# Substitutions in a minibinder against a ketosteroid isomerase-like protein

Target, a ketosteroid isomerase-like protein from Cytophagales: MNKSWLTHLLLACLLALSAPAAAQDATASTQAFFKALLEKDGPALSSVLAGDFYLISFDAQLIDAGTLREAVMAGYVAVERGDLSGLRVRAYGEAAVVTGHWQVKGSIQGQRFDTEVVFSSLCVRQGGSWKVASLQFTPIR

Starting minibinder, 66 residues: QPLHHRRSREEKYREALEQLRRLRREVREEARRNGLSPKEVKAALFAAAFFAQFYYQDQLREDEQQ

Backbone model:
Amino acid sequence: MNKSWLTHLLLACLLALSAPAAAQDATASTQAFFKALLEKDGPALSSVLAGDFYLISFDAQLIDAGTLREAVMAGYVAVERGDLSGLRVRAYGEAAVVTGHWQVKGSIQGQRFDTEVVFSSLCVRQGGSWKVASLQFTPIR
Amino acid sequence: QPLHHRRSREEKYREALEQLRRLRREVREEARRNGLSPKEVKAALFAAAFFAQFYYQDQLREDEQQ
Repeated sequence: MNKSWLTHLLLACLLALSAPAAAQDATASTQAFFKALLEKDGPALSSVLAGDFYLISFDAQLIDAGTLREAVMAGYVAVERGDLSGLRVRAYGEAAVVTGHWQVKGSIQGQRFDTEVVFSSLCVRQGGSWKVASLQFTPIR
Repeated sequence: QPLHHRRSREEKYREALEQLRRLRREVREEARRNGLSPKEVKAALFAAAFFAQFYYQDQLREDEQQ
């Protein structure tokens, strides 16, 4: 019996299982982030964001998880409708990048908006779960 | 008076920055009036940047729909 054949089959199975699971878990964590924004769920944000999470803002500031959570919980950022589309994921072992479109309606500091942006979400596996480690929005044109 | 023409991407970006400055002035005024904590001020100043992002995107979408 050729044992090198069996070794190759086992390695292929492990790689195949890891890649699809990582992609699904990273996508789920990104979806949970946007769901938490829509539902104004501070505990859900804390759960899905990495401890060293940052978001790069429009004016090039790095915004930590606590600041983002406070803005949502205080009602400074209020999402009324948020739909994700065109989700794509690329997995790199313990990291993955999820990109897509976010169609969003709501208010920020009392100002109404109804728009669409592209996002990029870097996800990492930490402590047996996948977390969003960084996020950035970019214009559509 | 001449008809209003379409604004360039640069003009839309500058208008978004003006909205950001306006909202940040309002946040600082509220902080003085209501004694907002440093944490609350930081969150509100960030929210203004988030709004400026969406304002800019909304202005870009208006050109595509026309």

The site combined a hydrophobic surface, including target L55, I63, V77, V104, I108 and F137, with loops bearing target F58, D59, Y76 and P139. Binder helix 2 laid F46, F50 and F54 along this surface, while helix 1 met target F58 and D59. All structures and binding effects were computed rather than measured.

Each mutant was compared with the parent sequence, meaning the best design at that point. Residues belong to the binder unless marked as the target's.

## The central face of helix 2

F54H+Q57F was a predicted setback. In the parent sequence, F54 lay among target V104, I108, F113, T115 and V117, and Q57 hydrogen-bonded to the backbone of target I140. The mutant could not be placed reliably. Histidine is more polar than phenylalanine, and a phenylalanine side chain cannot form glutamine's hydrogen bond, so either substitution could have been responsible.

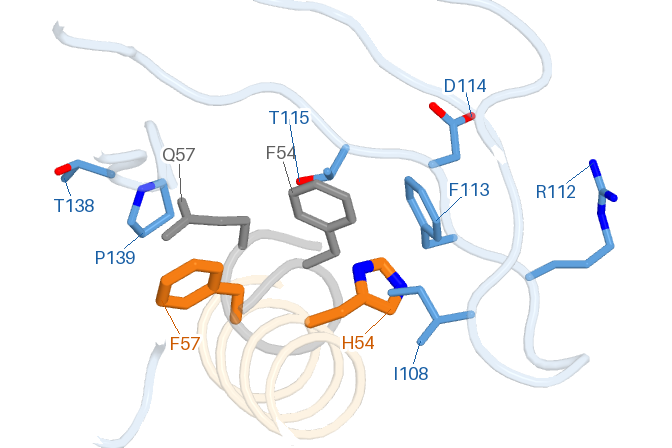
F54H+Q57F near target I108, F113, T115 and P139, with old side chains in gray, new ones in orange and target residues in blue. Each close-up shows one of several predicted models, with close polar atoms joined by dashes; a bond that most other predictions lack is treated as absent in the text.

The A47I mutant was expected to bind far less tightly than the parent sequence. A47 had rested against target Y76 and Q109, and no dependable binding mode emerged with isoleucine. The branched side chain probably needed more room than this close approach allowed.

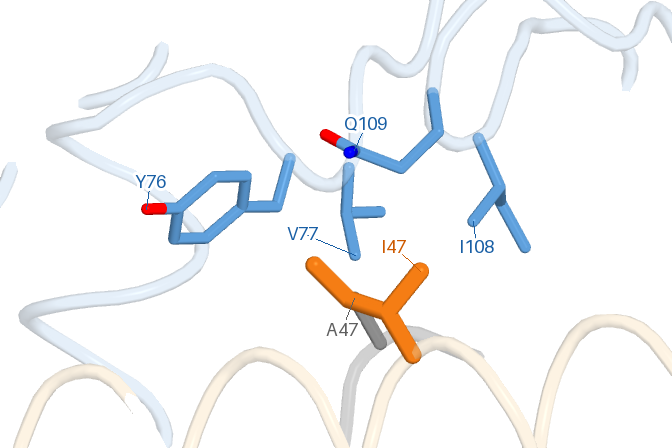
A47I beside target Y76, V77, I108 and Q109.

## The target's F58 loop and the interface edges

According to the prediction, R9L+L20H bound far worse than the parent sequence. R9 had been near the like-charged target R141, and L20 had touched target D59. Any relief of repulsion may have been outweighed by the polar histidine at position 20, but the mutant's placement was uncertain and the effects could not be separated.

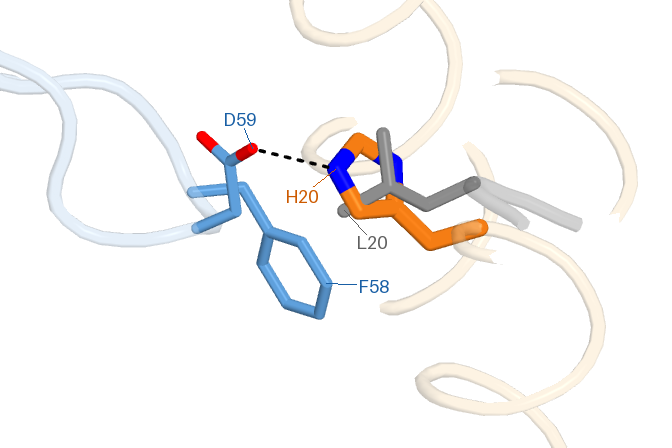
L20H beside target F58 and D59.

Swapping in R24K+Q53S gave a weaker predicted binder. R24 had formed a salt bridge with target D59, while Q53 lay against target F58 and F137. No reliable complex was obtained. Lysine preserves the positive charge, whereas serine has much less reach than glutamine, making position 53 the likelier cause.

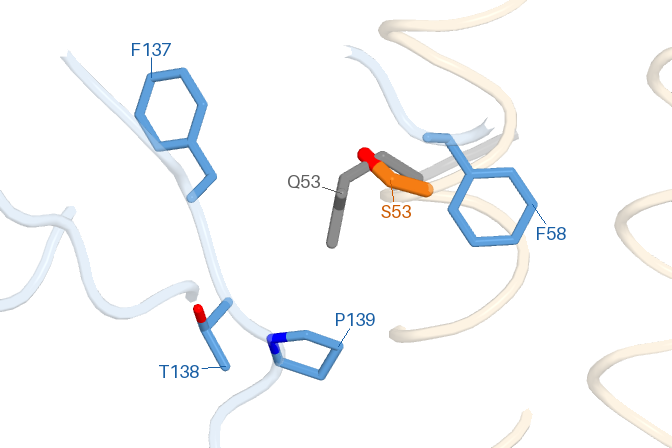
Q53S near target F58, F137 and P139.

On evaluation, R22E+Y56L was predicted to bind more weakly than the parent sequence. R22 had no persistent partner on the target, but Y56 had contacted target F58 and P139. The new contacts were unresolved. Losing a ring suited to aromatic and proline surfaces was a plausible cost, although the charge reversal may also have mattered.

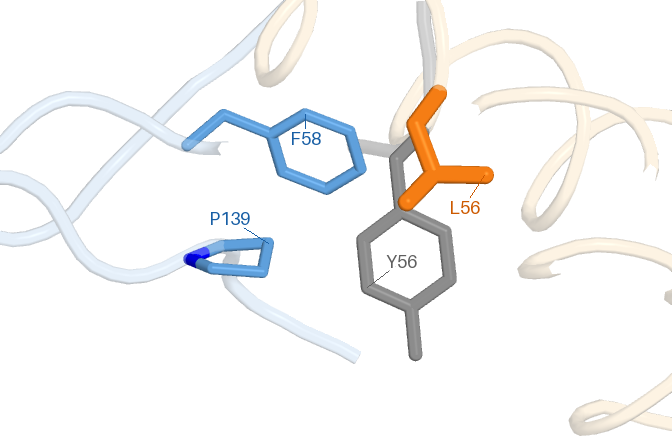
Y56L beside target F58 and P139.

L17E+A44V+D58N amounted to a computed setback. L17 had contacted target F58, A44 had met target Y76, and D58 had only grazed target D114 and T115. A charge beside target F58 or extra bulk against target Y76 could have been unfavorable, but there was no trustworthy structure to check either idea.

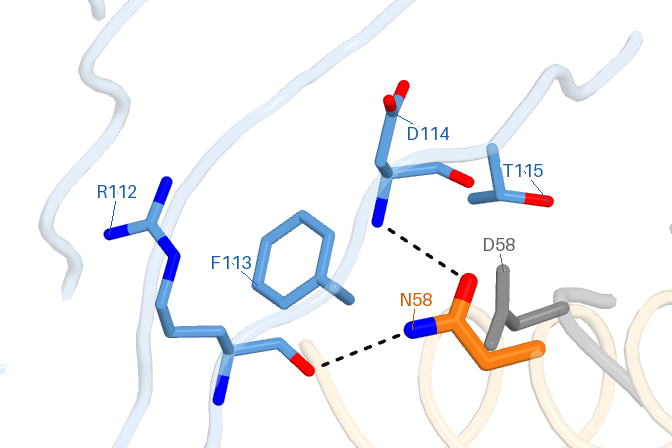
D58N near target F113, D114 and T115.

The E64Q mutant was expected to bind about as well as the parent sequence. E64 had made marginal contact with target R141, and the neutral glutamine settled against that residue. This peripheral contact apparently added little, and the substitution was not kept.

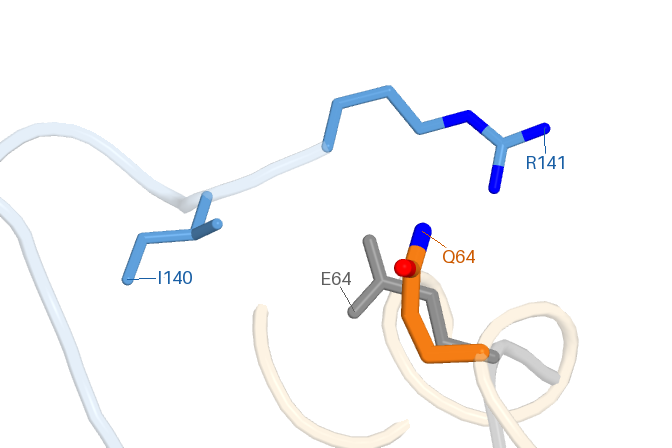
E64Q beside target I140 and R141.

The prediction had Q53E binding worse than the parent sequence. Glutamine had lain against target F58 and F137, and the glutamate mutant had no well-defined position on the target. Because the two side chains are similar in size, the likely penalty was a partly buried charge beside the aromatic rings.

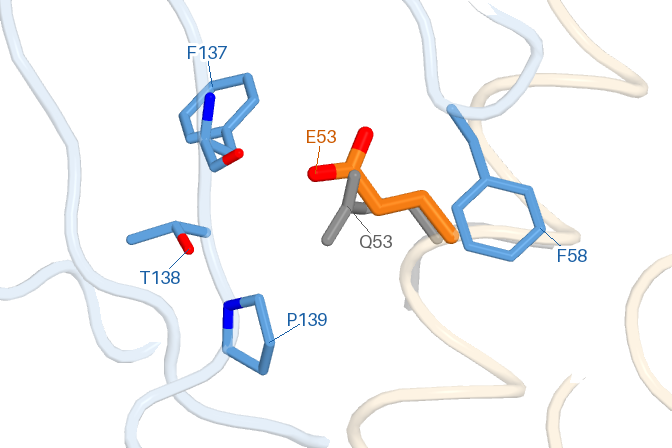
Q53E near target F58, F137 and T138.

With A16Y+D58Q swapped in, modelled binding ended up weaker. A16 had sat against target F58, and D58 at the fringe of target D114 and T115. Tyrosine may have crowded target F58, though the complex was too uncertain to show this or to exclude an effect of the lost charge.

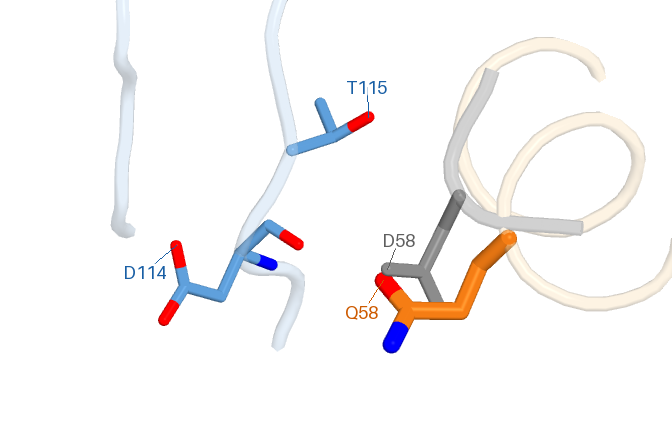
D58Q beside target D114 and T115.

## The hydrophobic surface beneath helix 2

Evaluation of F46S+A47L+A48L predicted weaker binding than for the parent sequence. F46 had covered target L55, I63, T67, L68 and A71, A47 had met target Y76 and Q109, and A48 had brushed target Q109. The mutant could not be positioned with confidence. Serine removed a large nonpolar surface, and leucine at position 47 may have caused the crowding suspected with isoleucine.

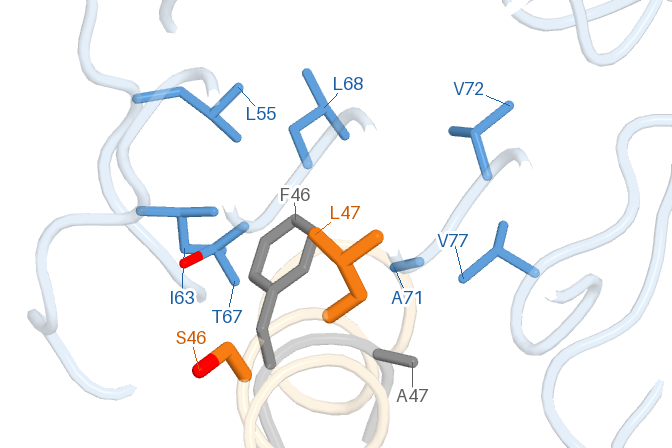
F46S+A47L near target L55, I63, L68 and V77.

R24K+F51Y was a large predicted improvement. K24 kept the salt bridge to target D59, and Y51 contacted target I108 and Q111 as F51 had. Elsewhere, R9 gained a hydrogen bond to the backbone of target R141 and F50 reached target W102, while F46 lost contact with target T67.

Tyrosine may suit the boundary between nonpolar target I108 and polar target Q111. However, both substituted positions kept their partners, so their contacts did not explain the size of the gain, and neither could be credited alone. Both substitutions entered the parent sequence.

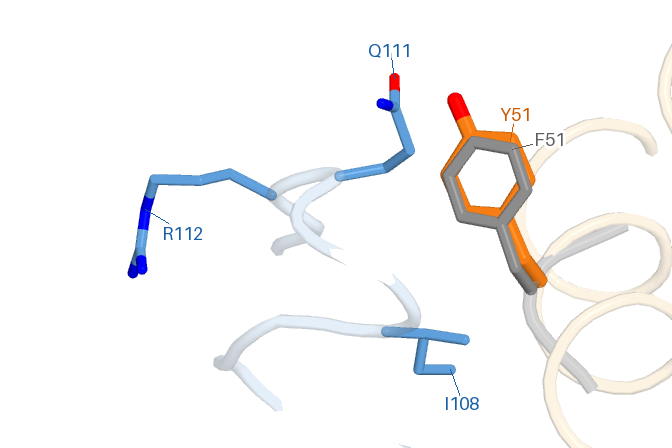
F51Y beside target I108, Q111 and R112.

The A16V+F54L mutant was expected to bind far less tightly than this new parent sequence. V16 still touched target F58. L54 retained target F113 and T115 but no longer reached target V104, I108 or V117, and the salt bridge from K42 to target D64 disappeared. Leucine appeared too small for the pocket, although valine may have contributed to the loss.

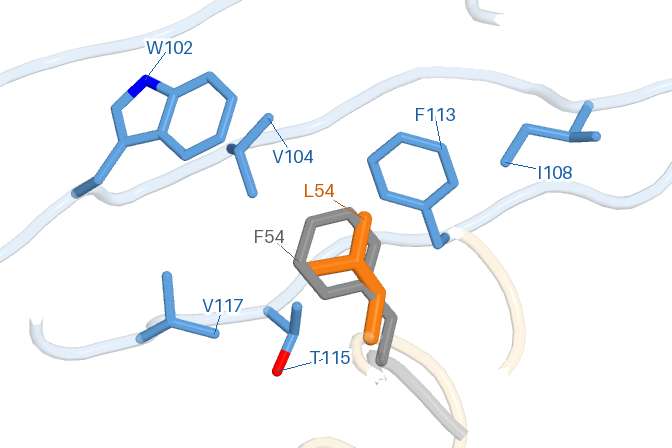
F54L among target V104, I108, F113, T115 and V117.

According to the prediction, F46M bound worse than the parent sequence. Methionine kept target I63 and L68 and picked up target T67, but lost target L55 and A71. F50 also traded its contacts with target W102 and I108 for target L55 and L68. The flexible chain probably filled this broad patch less well than a flat ring.

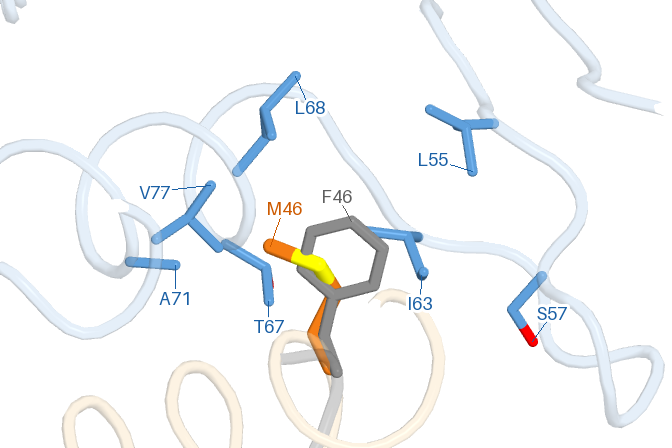
F46M among target L55, I63, T67, L68 and A71.

Introducing A43S+F46Y produced a far weaker predicted binder. A43 had fitted against target E70, A71 and Y76, and F46 against target L55, I63, L68 and A71. No credible arrangement was found for the mutant. Each substitution added a hydroxyl, and burying either without a hydrogen-bond partner could have been costly.

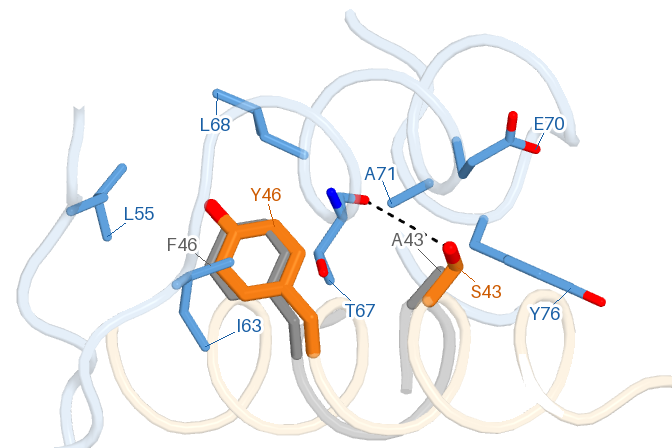
A43S+F46Y near target L55, I63, L68, E70 and Y76.

When evaluated, F50L was predicted to bind more strongly than the parent sequence. Leucine retained the contacts with target V77, I108 and F137 but gave up target W102, and a hydrogen bond from D58 to target T115 was also lost. These losses did not explain the gain, though a smaller aliphatic side chain may have fitted with less strain. F50L was carried forward.

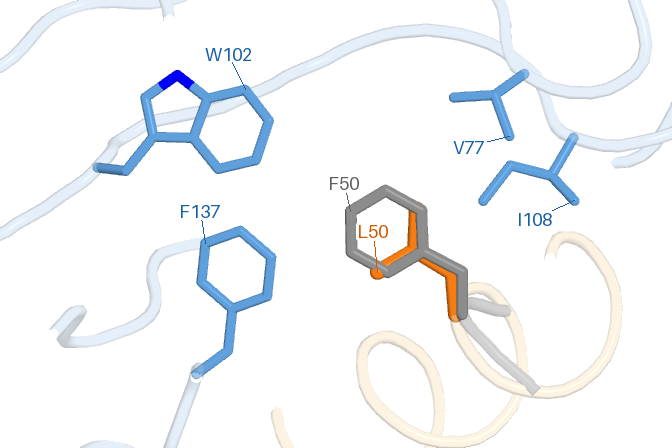
F50L among target V77, W102, I108 and F137.

## The rim of the hydrophobic surface

A43M+Y51L came out as a predicted setback. M43 kept alanine's contacts with target E70, A71 and Y76, and L51 kept tyrosine's with target I108 and Q111. F46 gained target V77, and E40 was no longer close to the like-charged target E70. Nothing in these contacts accounted for the decline, which may have reflected bulk at position 43 or the missing ring at position 51.

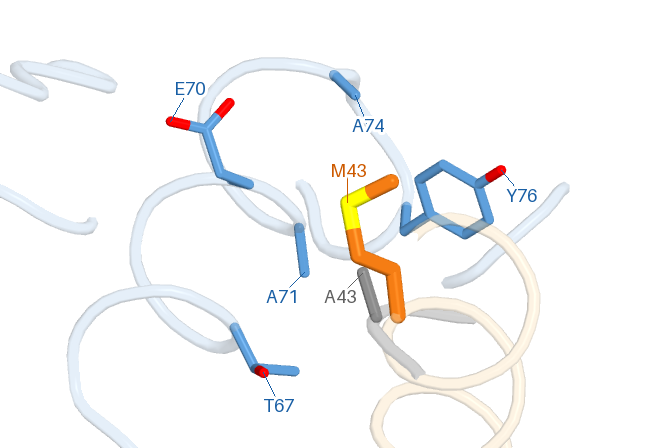
A43M beside target E70, A71 and Y76.

The L20M+A49S+D58E mutant was expected to bind more tightly than the parent sequence. M20 stayed against target D59, and S49, like alanine, only skimmed target S57, F58 and D59. Whereas D58 had scarcely reached target D114 and T115, E58 lay against target F113 and hydrogen-bonded to the backbone of target D114.

Elsewhere, L23 gained contact with target Q111, A47 lost target Q109, Q57 lost target E116, and Q53 lost a hydrogen bond to the backbone of target F137. Glutamate's longer reach offered a plausible explanation, but its effect was not isolated. All three substitutions were kept.

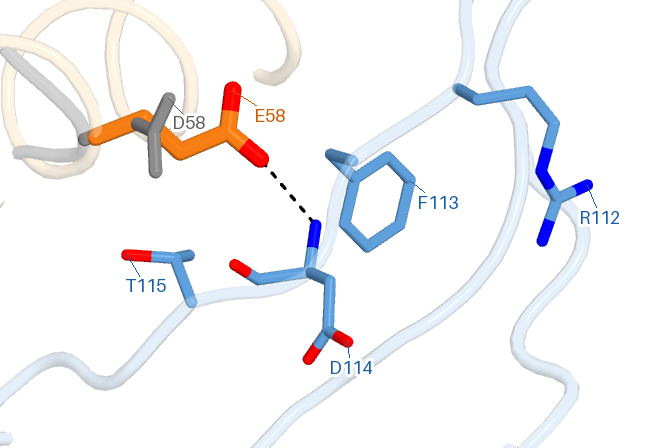
D58E beside target F113, D114 and T115.

## The complete interface

The best design carried L20M+R24K+A49S+F50L+F51Y+D58E. It was predicted to bind far better than the starting design, and its interface was modelled with confidence.

Final sequence: QPLHHRRSREEKYREALEQMRRLKREVREEARRNGLSPKEVKAALFAASLYAQFYYQEQLREDEQQ

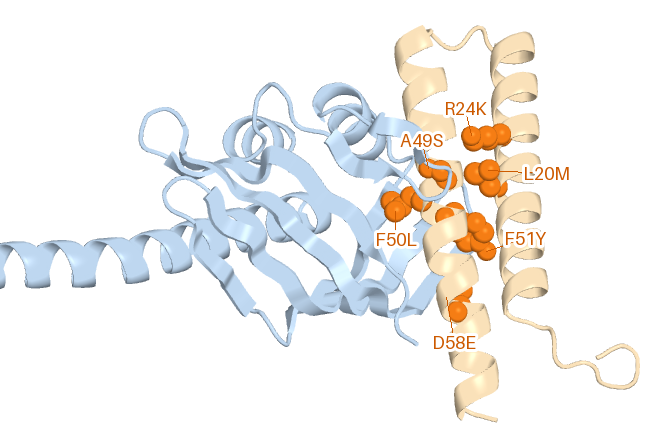
The final complex, with the target in pale blue, the binder in pale orange and side chains that differ from the start as orange spheres.

The predictions favored a helix presenting phenylalanine at position 46, against target L55, I63 and L68, and at position 54, against target V104, I108 and F113. Between them, leucine was preferred to phenylalanine at position 50. Alanine suited positions 43 and 47 near target Y76, and neutral glutamine suited position 53 beside target F58 and F137. Single substitutions supported the preferences at positions 46, 47, 50 and 53, while the others were inferred from combined mutants.

Around this core, the favored design surrounded target F58 with Y13, A16, L17, A52 and Y56, and set Y51 against target I108 and Q111. K24, K39 and K42 paired with target D59, E70 and D64, respectively, while Q57 and E58 hydrogen-bonded to the target backbone. The predictions disfavored bulk at position 47, a negative charge at position 53 and methionine at position 46. Less directly, they also argued against smaller or more polar side chains at positions 46 and 54, and against enlarging A16 or A43.